# Fitting an antibody Fv to a DUF192 domain-containing protein

This site on the DUF192 domain-containing protein posed a mixed chemical problem: flexible, positively charged arginines lay among aromatic rings and exposed backbone. A binder had to cover the greasy parts without leaving buried polar groups unpaired.

Target sequence: MRRSWQDGERVLRTPNGPVPLRVAASYRARTRGLLGSDGITGALLLTPASSIHTVRMRFAIDVAYLDRRLRVLAVRTMPPGRVGRPRLRARHVLEAEAGAMAGWGVVRGAVLAVD

Starting Fv: VH: EVQLVESGGGLVQPGGSLRLSCAASGFTLDNTLINWVRQAPGKGLEWVGEIESNEYTTTTHYAESVKGRFTISRDDSKNSLYLQMNSLKTEDTAVYYCARMSPPPPSILRGLTYESPWGQGTTVTVSS VL: DIVMTQTPLSLSVTPGQPASISCKSSQSLGKKNEVTFFNWVLQKPGQSPQRLIYEASKRSSGVPDRFSGSGSGTDFTLKISRVEAEDVGVYYCMQSEDTSTFGQGTKLEIK

All structures and outcomes here were model predictions, not experimental results. Numbering runs sequentially along each chain, and binder residues are marked heavy or light. The parent means the best design at the time.

## Loops facing target Y27 and P48

Bearing heavy L to G at position 33 and light F to M at position 37, the Fv was predicted to bind far less strongly. The leucine had rested against target Y27, and the phenylalanine against target R28, T31 and R32. The mutant could not be placed reliably, perhaps because both swaps reduced support for the same helix.

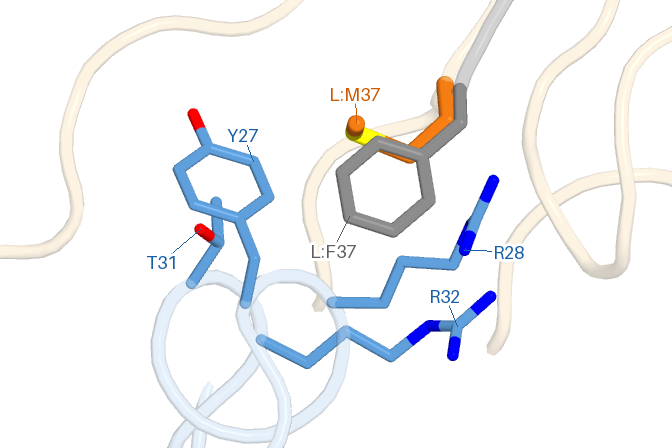
Light F to M at position 37, overlaid on the parent's pose near target Y27, R28, T31 and R32, with the old side chain gray, the new orange and the target blue. Each close-up shows one of several predicted models, with close polar atoms joined by dashes; a bond that most other predictions lack is treated as absent in the text.

The mutant with heavy N to Y at position 31 and heavy S to Q at position 107 had lower predicted affinity than the parent. Both original residues had only grazed the target. The tyrosine now met target P48, while the glutamine hydrogen-bonded to the target R30 backbone and touched A49 and S51. However, heavy E55 lost target P48 and heavy Y56 lost target T47, which may have outweighed the gains.

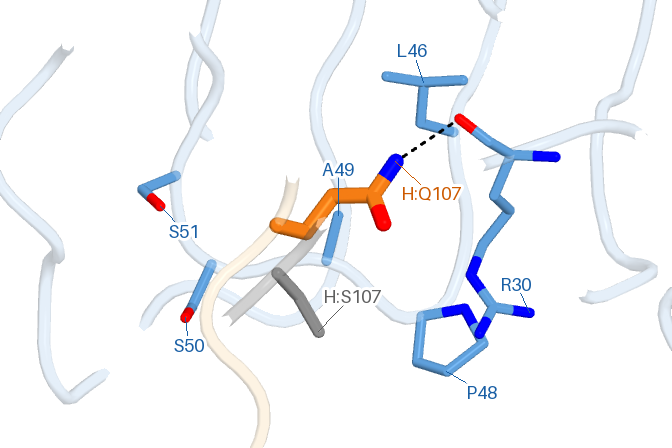
Heavy S to Q at position 107, with target R30, A49 and S51.

The modelled effect of heavy Y to L at position 56 with light F to D at position 37 was severely detrimental. The tyrosine had covered target W5, T47, P48 and H92, and the phenylalanine had covered the helix. No convincing complex emerged, plausibly because neither replacement offered a ring's broad surface.

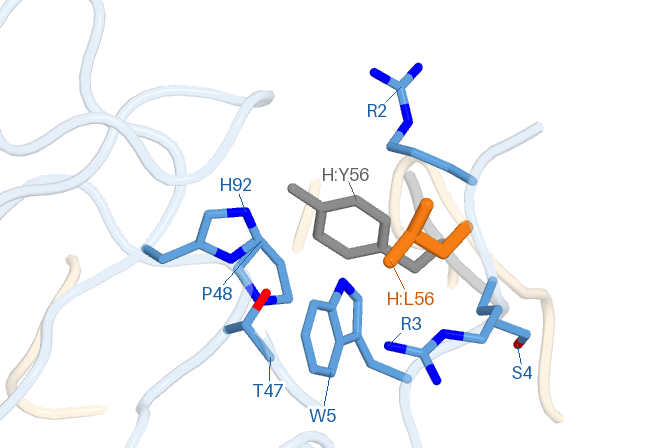
Heavy Y to L at position 56, with target W5, T47, P48 and H92.

## The heavy-chain acids and CDR-H3

With heavy E to D at position 50 and heavy E to L at position 52, the Fv was expected to bind much more weakly. Heavy E50 had formed a salt bridge with target R28, while heavy E52 had hydrogen-bonded to the target Y27 backbone. The mutant's placement was uncertain. Aspartate has less reach than glutamate, and a leucine side chain cannot accept a hydrogen bond, so either swap could have hurt.

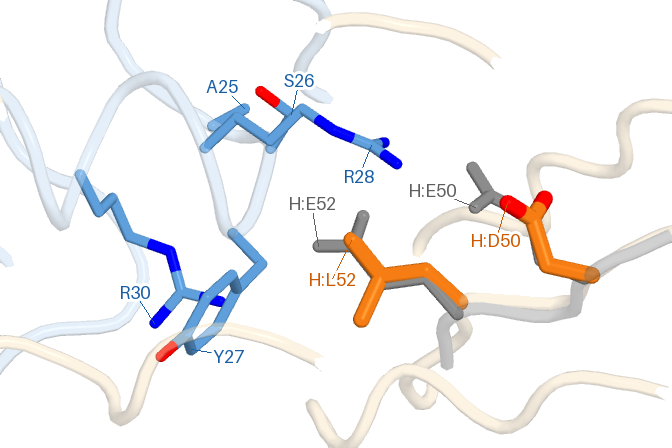
Heavy E to D at position 50 and E to L at position 52, overlaid on the parent's pose near target S26, Y27 and R28.

For heavy E to V at position 50, P to Y at position 103 and I to D at position 108, computed affinity fell far below the parent's. Valine could not replace the salt bridge to target R28, whereas the proline and isoleucine had only brushed target Y27 and S51, respectively. The lost acid was a natural suspect, but with no dependable structure, the cause stayed open.

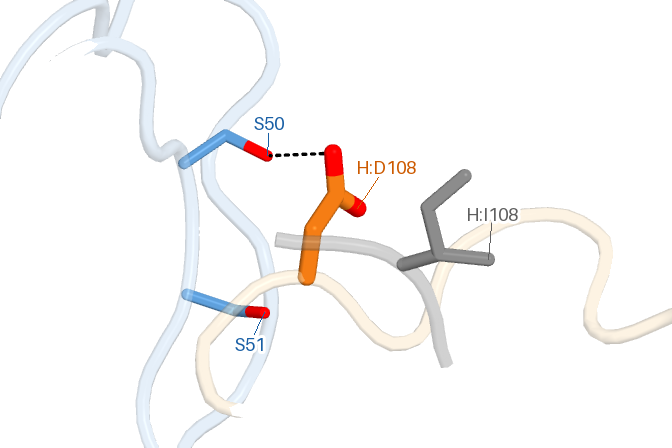
Heavy I to D at position 108, with target S50 and S51.

The predicted effect of heavy E to D at position 55, heavy I to L at position 108 and light F to Y at position 37 was strongly unfavorable. Heavy E55 had paired with target R91, and light F37 had lain against the helix. A shorter acid or an added hydroxyl might have spoiled the fit, though no trustworthy pose was available to show how.

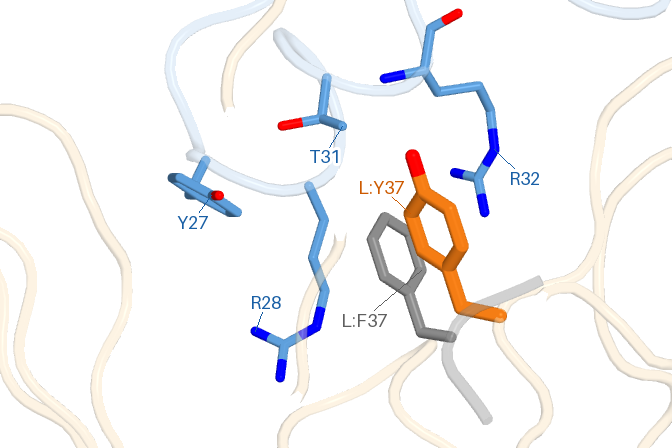
Light F to Y at position 37, with target Y27, R28, T31 and R32.

Carrying heavy E to D at position 52, P to A at position 103 and S to T at position 107, the Fv was predicted to bind more strongly, and it became the parent. The aspartate kept the hydrogen bond to the target Y27 backbone. The alanine's backbone also bonded to Y27, possibly using the NH that proline lacks. Where serine had skimmed target R30, threonine hydrogen-bonded to it and to the backbones of target P48 and S50, while nestling against L46 and A49. No swap was tested alone, so the credit belonged to the set.

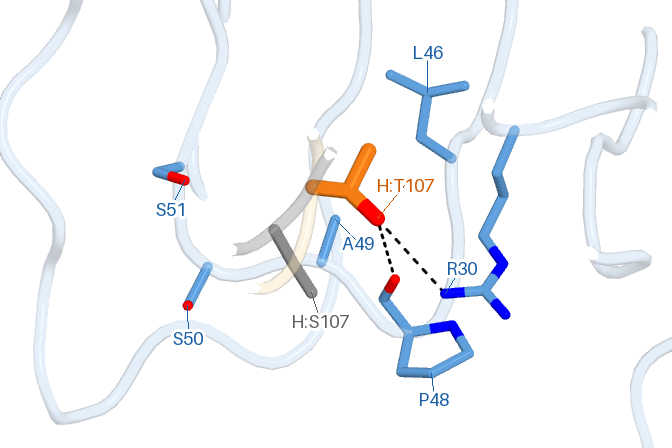
Heavy S to T at position 107, with target R30, L46, P48, A49 and S50.

## The light-chain loops and CDR-H2

The mutant with light T to I at position 99 had lower computed affinity than the parent. Both side chains made only glancing contact with target R28, and heavy P105 gained contact with target T31. The contacts did not explain the decline.

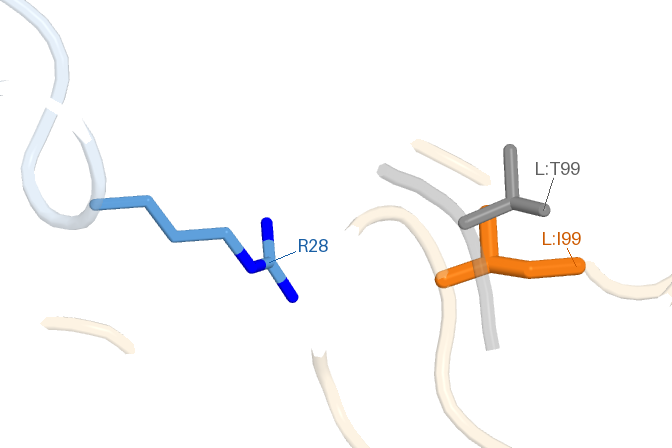
Light T to I at position 99, with target R28.

Together, heavy Y to D at position 56, heavy A to L at position 103 and light D to T at position 98 were detrimental to predicted binding. The latter two kept their backbone hydrogen bonds to target Y27 and R28, respectively. The aspartate, however, merely brushed target R3 and W5, giving up the tyrosine's broad packing. That seemed the likeliest cost, although heavy N31, E55 and P105 also lost contacts.

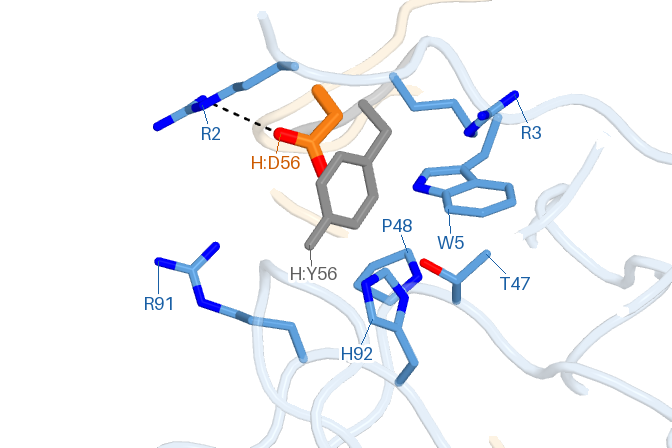
Heavy Y to D at position 56, with target W5, T47, P48 and H92.

Bearing heavy T to I at position 57 and light F to T at position 37, the Fv was modelled as binding less strongly. Heavy position 57 went from marginal contact to packing against target A25 and S26, but light T37 no longer held the helix, and heavy Y56 lost target H92. New contacts, including some from CDR-H3, apparently failed to compensate.

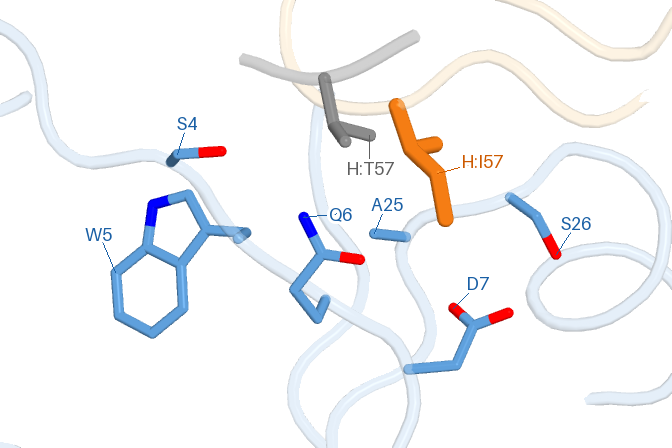
Heavy T to I at position 57, with target W5, A25 and S26.

With heavy E to R at position 55, T to P at position 57 and S to A at position 102, predicted affinity was far lower than the parent's. The arginine still touched target P48, but the alanine let go of target Y27, and heavy Y56 lost target W5 and H92. Reversing a charge near target arginines and stiffening the loop with proline may have displaced the tyrosine between those swaps.

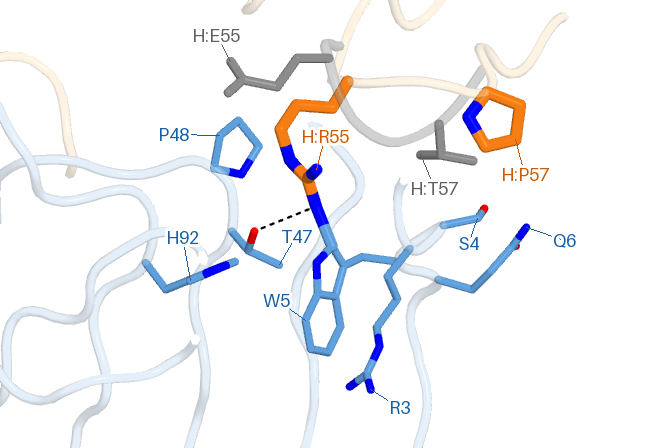
Heavy E to R at position 55 and T to P at position 57, with target S4, W5, P48 and H92.

## CDR-H3 and the neighboring light chain

The computed effect of heavy S to L at position 102 with heavy P to R at position 106 was favorable, and both were carried forward. The leucine stayed against target Y27. Where proline had touched target T31 and H53, arginine stretched along target L35, H53 and M57, bonded to the H53 backbone and formed a salt bridge with E95. Its long stem and charged tip appeared to suit this greasy patch with an acid nearby, though its contribution was not isolated.

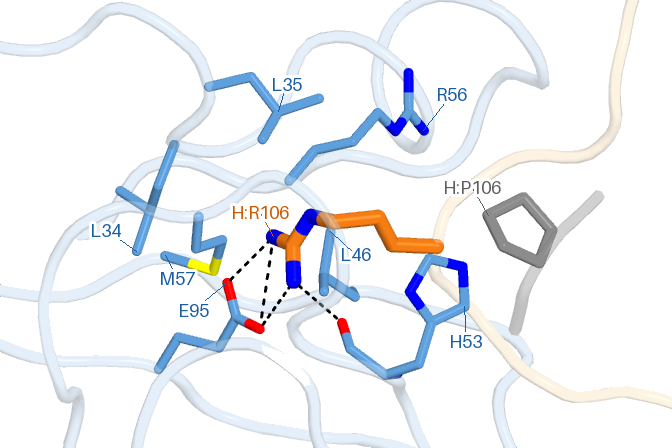
Heavy P to R at position 106, with target L35, H53, M57 and E95.

With heavy L to M at position 102, heavy R to Y at position 106 and light F to L at position 37, the Fv was expected to bind less strongly. The methionine added contact with target R28, and the tyrosine packed widely but traded the salt bridge to target E95 for a hydrogen bond. Light L37 missed target T31, while light S96 and D98 lost hydrogen bonds to target R28. Extra packing seemingly did not repay these losses.

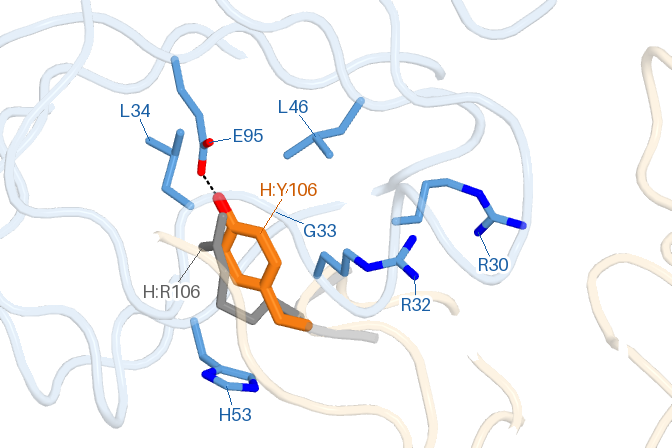
Heavy R to Y at position 106, with target R30, L46, H53 and E95.

The mutant with heavy L to H at position 112 had predicted affinity similar to the parent's and was not kept. Leucine had scarcely reached target Y27 and R30, and histidine found no lasting partner, so there was probably little to lose.

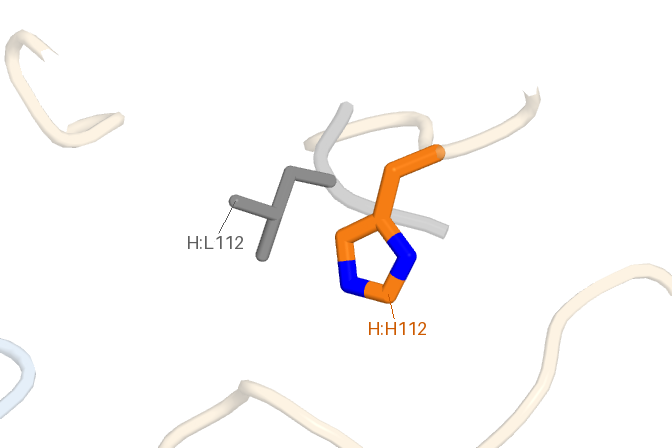
Heavy L to H at position 112, with the parent overlaid on the mutant's pose and no target residue near enough to draw.

The effect of light S to G at position 96 on modelled binding was roughly neutral, so the parent stayed. The side-chain hydrogen bond to target R28 disappeared, but the backbone bond survived and light E97 added another, suggesting that the hydroxyl was dispensable.

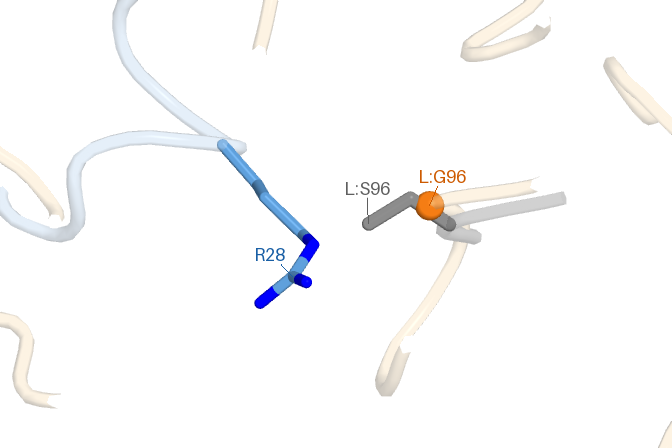
Light S to G at position 96, with target R28.

Bearing light N to I at position 33, the Fv was predicted to bind more weakly. Contact shifted from target G36 to R32, and heavy R106 lost target M57. A branched, nonpolar side chain may have fitted this polar edge less comfortably.

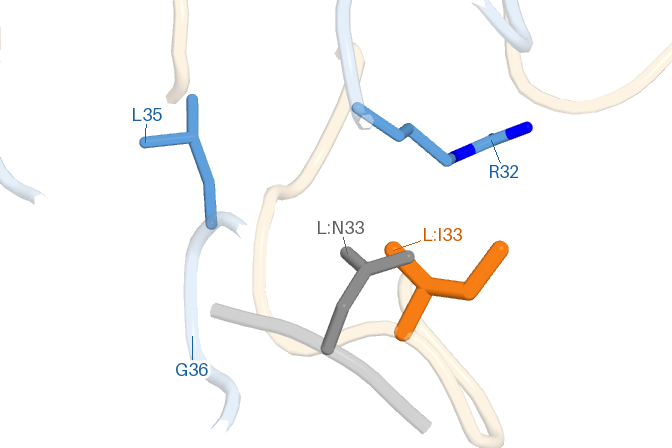
Light N to I at position 33, with target R32, L35 and G36.

The mutant with heavy I to Q at position 108 had higher predicted affinity than the parent and replaced it. Isoleucine had packed against target S51 and I52 and made backbone bonds with S50 and S51, whereas glutamine only grazed target Y27 and H53. Heavy T107 and L109 also lost contacts, but heavy L33, A103 and R106 gained them with target R28, T31 and I52, respectively. The loop may have settled more favorably, though the contacts gave no clear explanation.

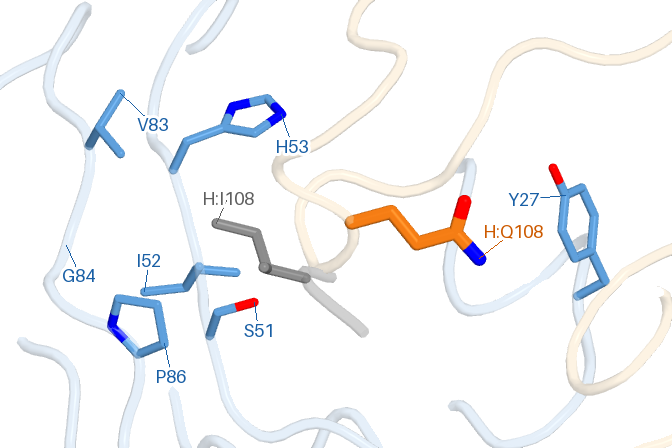
Heavy I to Q at position 108, with target Y27, S51, I52 and H53.

## The whole interface

That mutant was the best overall, with predicted binding far better than the start. It carried heavy D52, L102, A103, R106, T107 and Q108 with an unchanged light chain.

Final Fv: VH: EVQLVESGGGLVQPGGSLRLSCAASGFTLDNTLINWVRQAPGKGLEWVGEIDSNEYTTTTHYAESVKGRFTISRDDSKNSLYLQMNSLKTEDTAVYYCARMLAPPRTQLRGLTYESPWGQGTTVTVSS VL: DIVMTQTPLSLSVTPGQPASISCKSSQSLGKKNEVTFFNWVLQKPGQSPQRLIYEASKRSSGVPDRFSGSGSGTDFTLKISRVEAEDVGVYYCMQSEDTSTFGQGTKLEIK

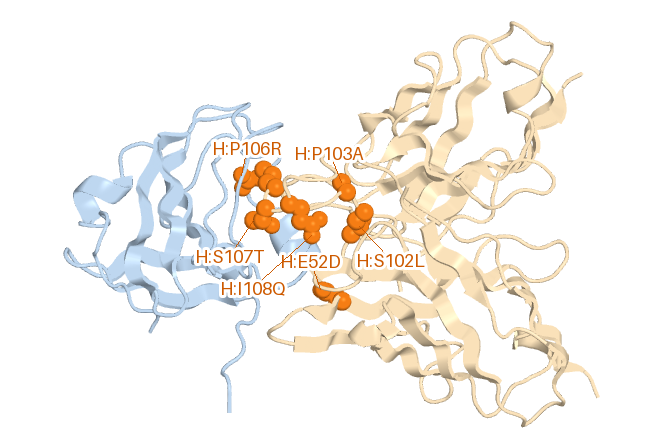
The final complex, with the target pale blue, the binder pale orange and side chains that differ from the start as orange spheres.

The predictions favored surrounding the target helix with acids and hydrophobic side chains. Heavy E50 paired with target R28, light E34 and E97 paired with target R32, and heavy D52 bonded to the target Y27 backbone. Heavy L33, heavy L102 and light F37 supplied the packing there, while the ring of heavy Y56 covered target W5 and P48.

In CDR-H3, they favored a long cation at heavy 106 reaching target E95, threonine at heavy 107 beside target L46, and glutamine over isoleucine at heavy 108, the only gain traced to a single swap. Heavy 112 and light 96 each tolerated the swap tried.

They disfavored isoleucine at light 33 or 99, and every mutant that replaced light F37 or heavy E50, E55 or Y56, although those replacements always came with other swaps. Overall, the predictions favored preserving these rings and charge pairs over simply adding contacts.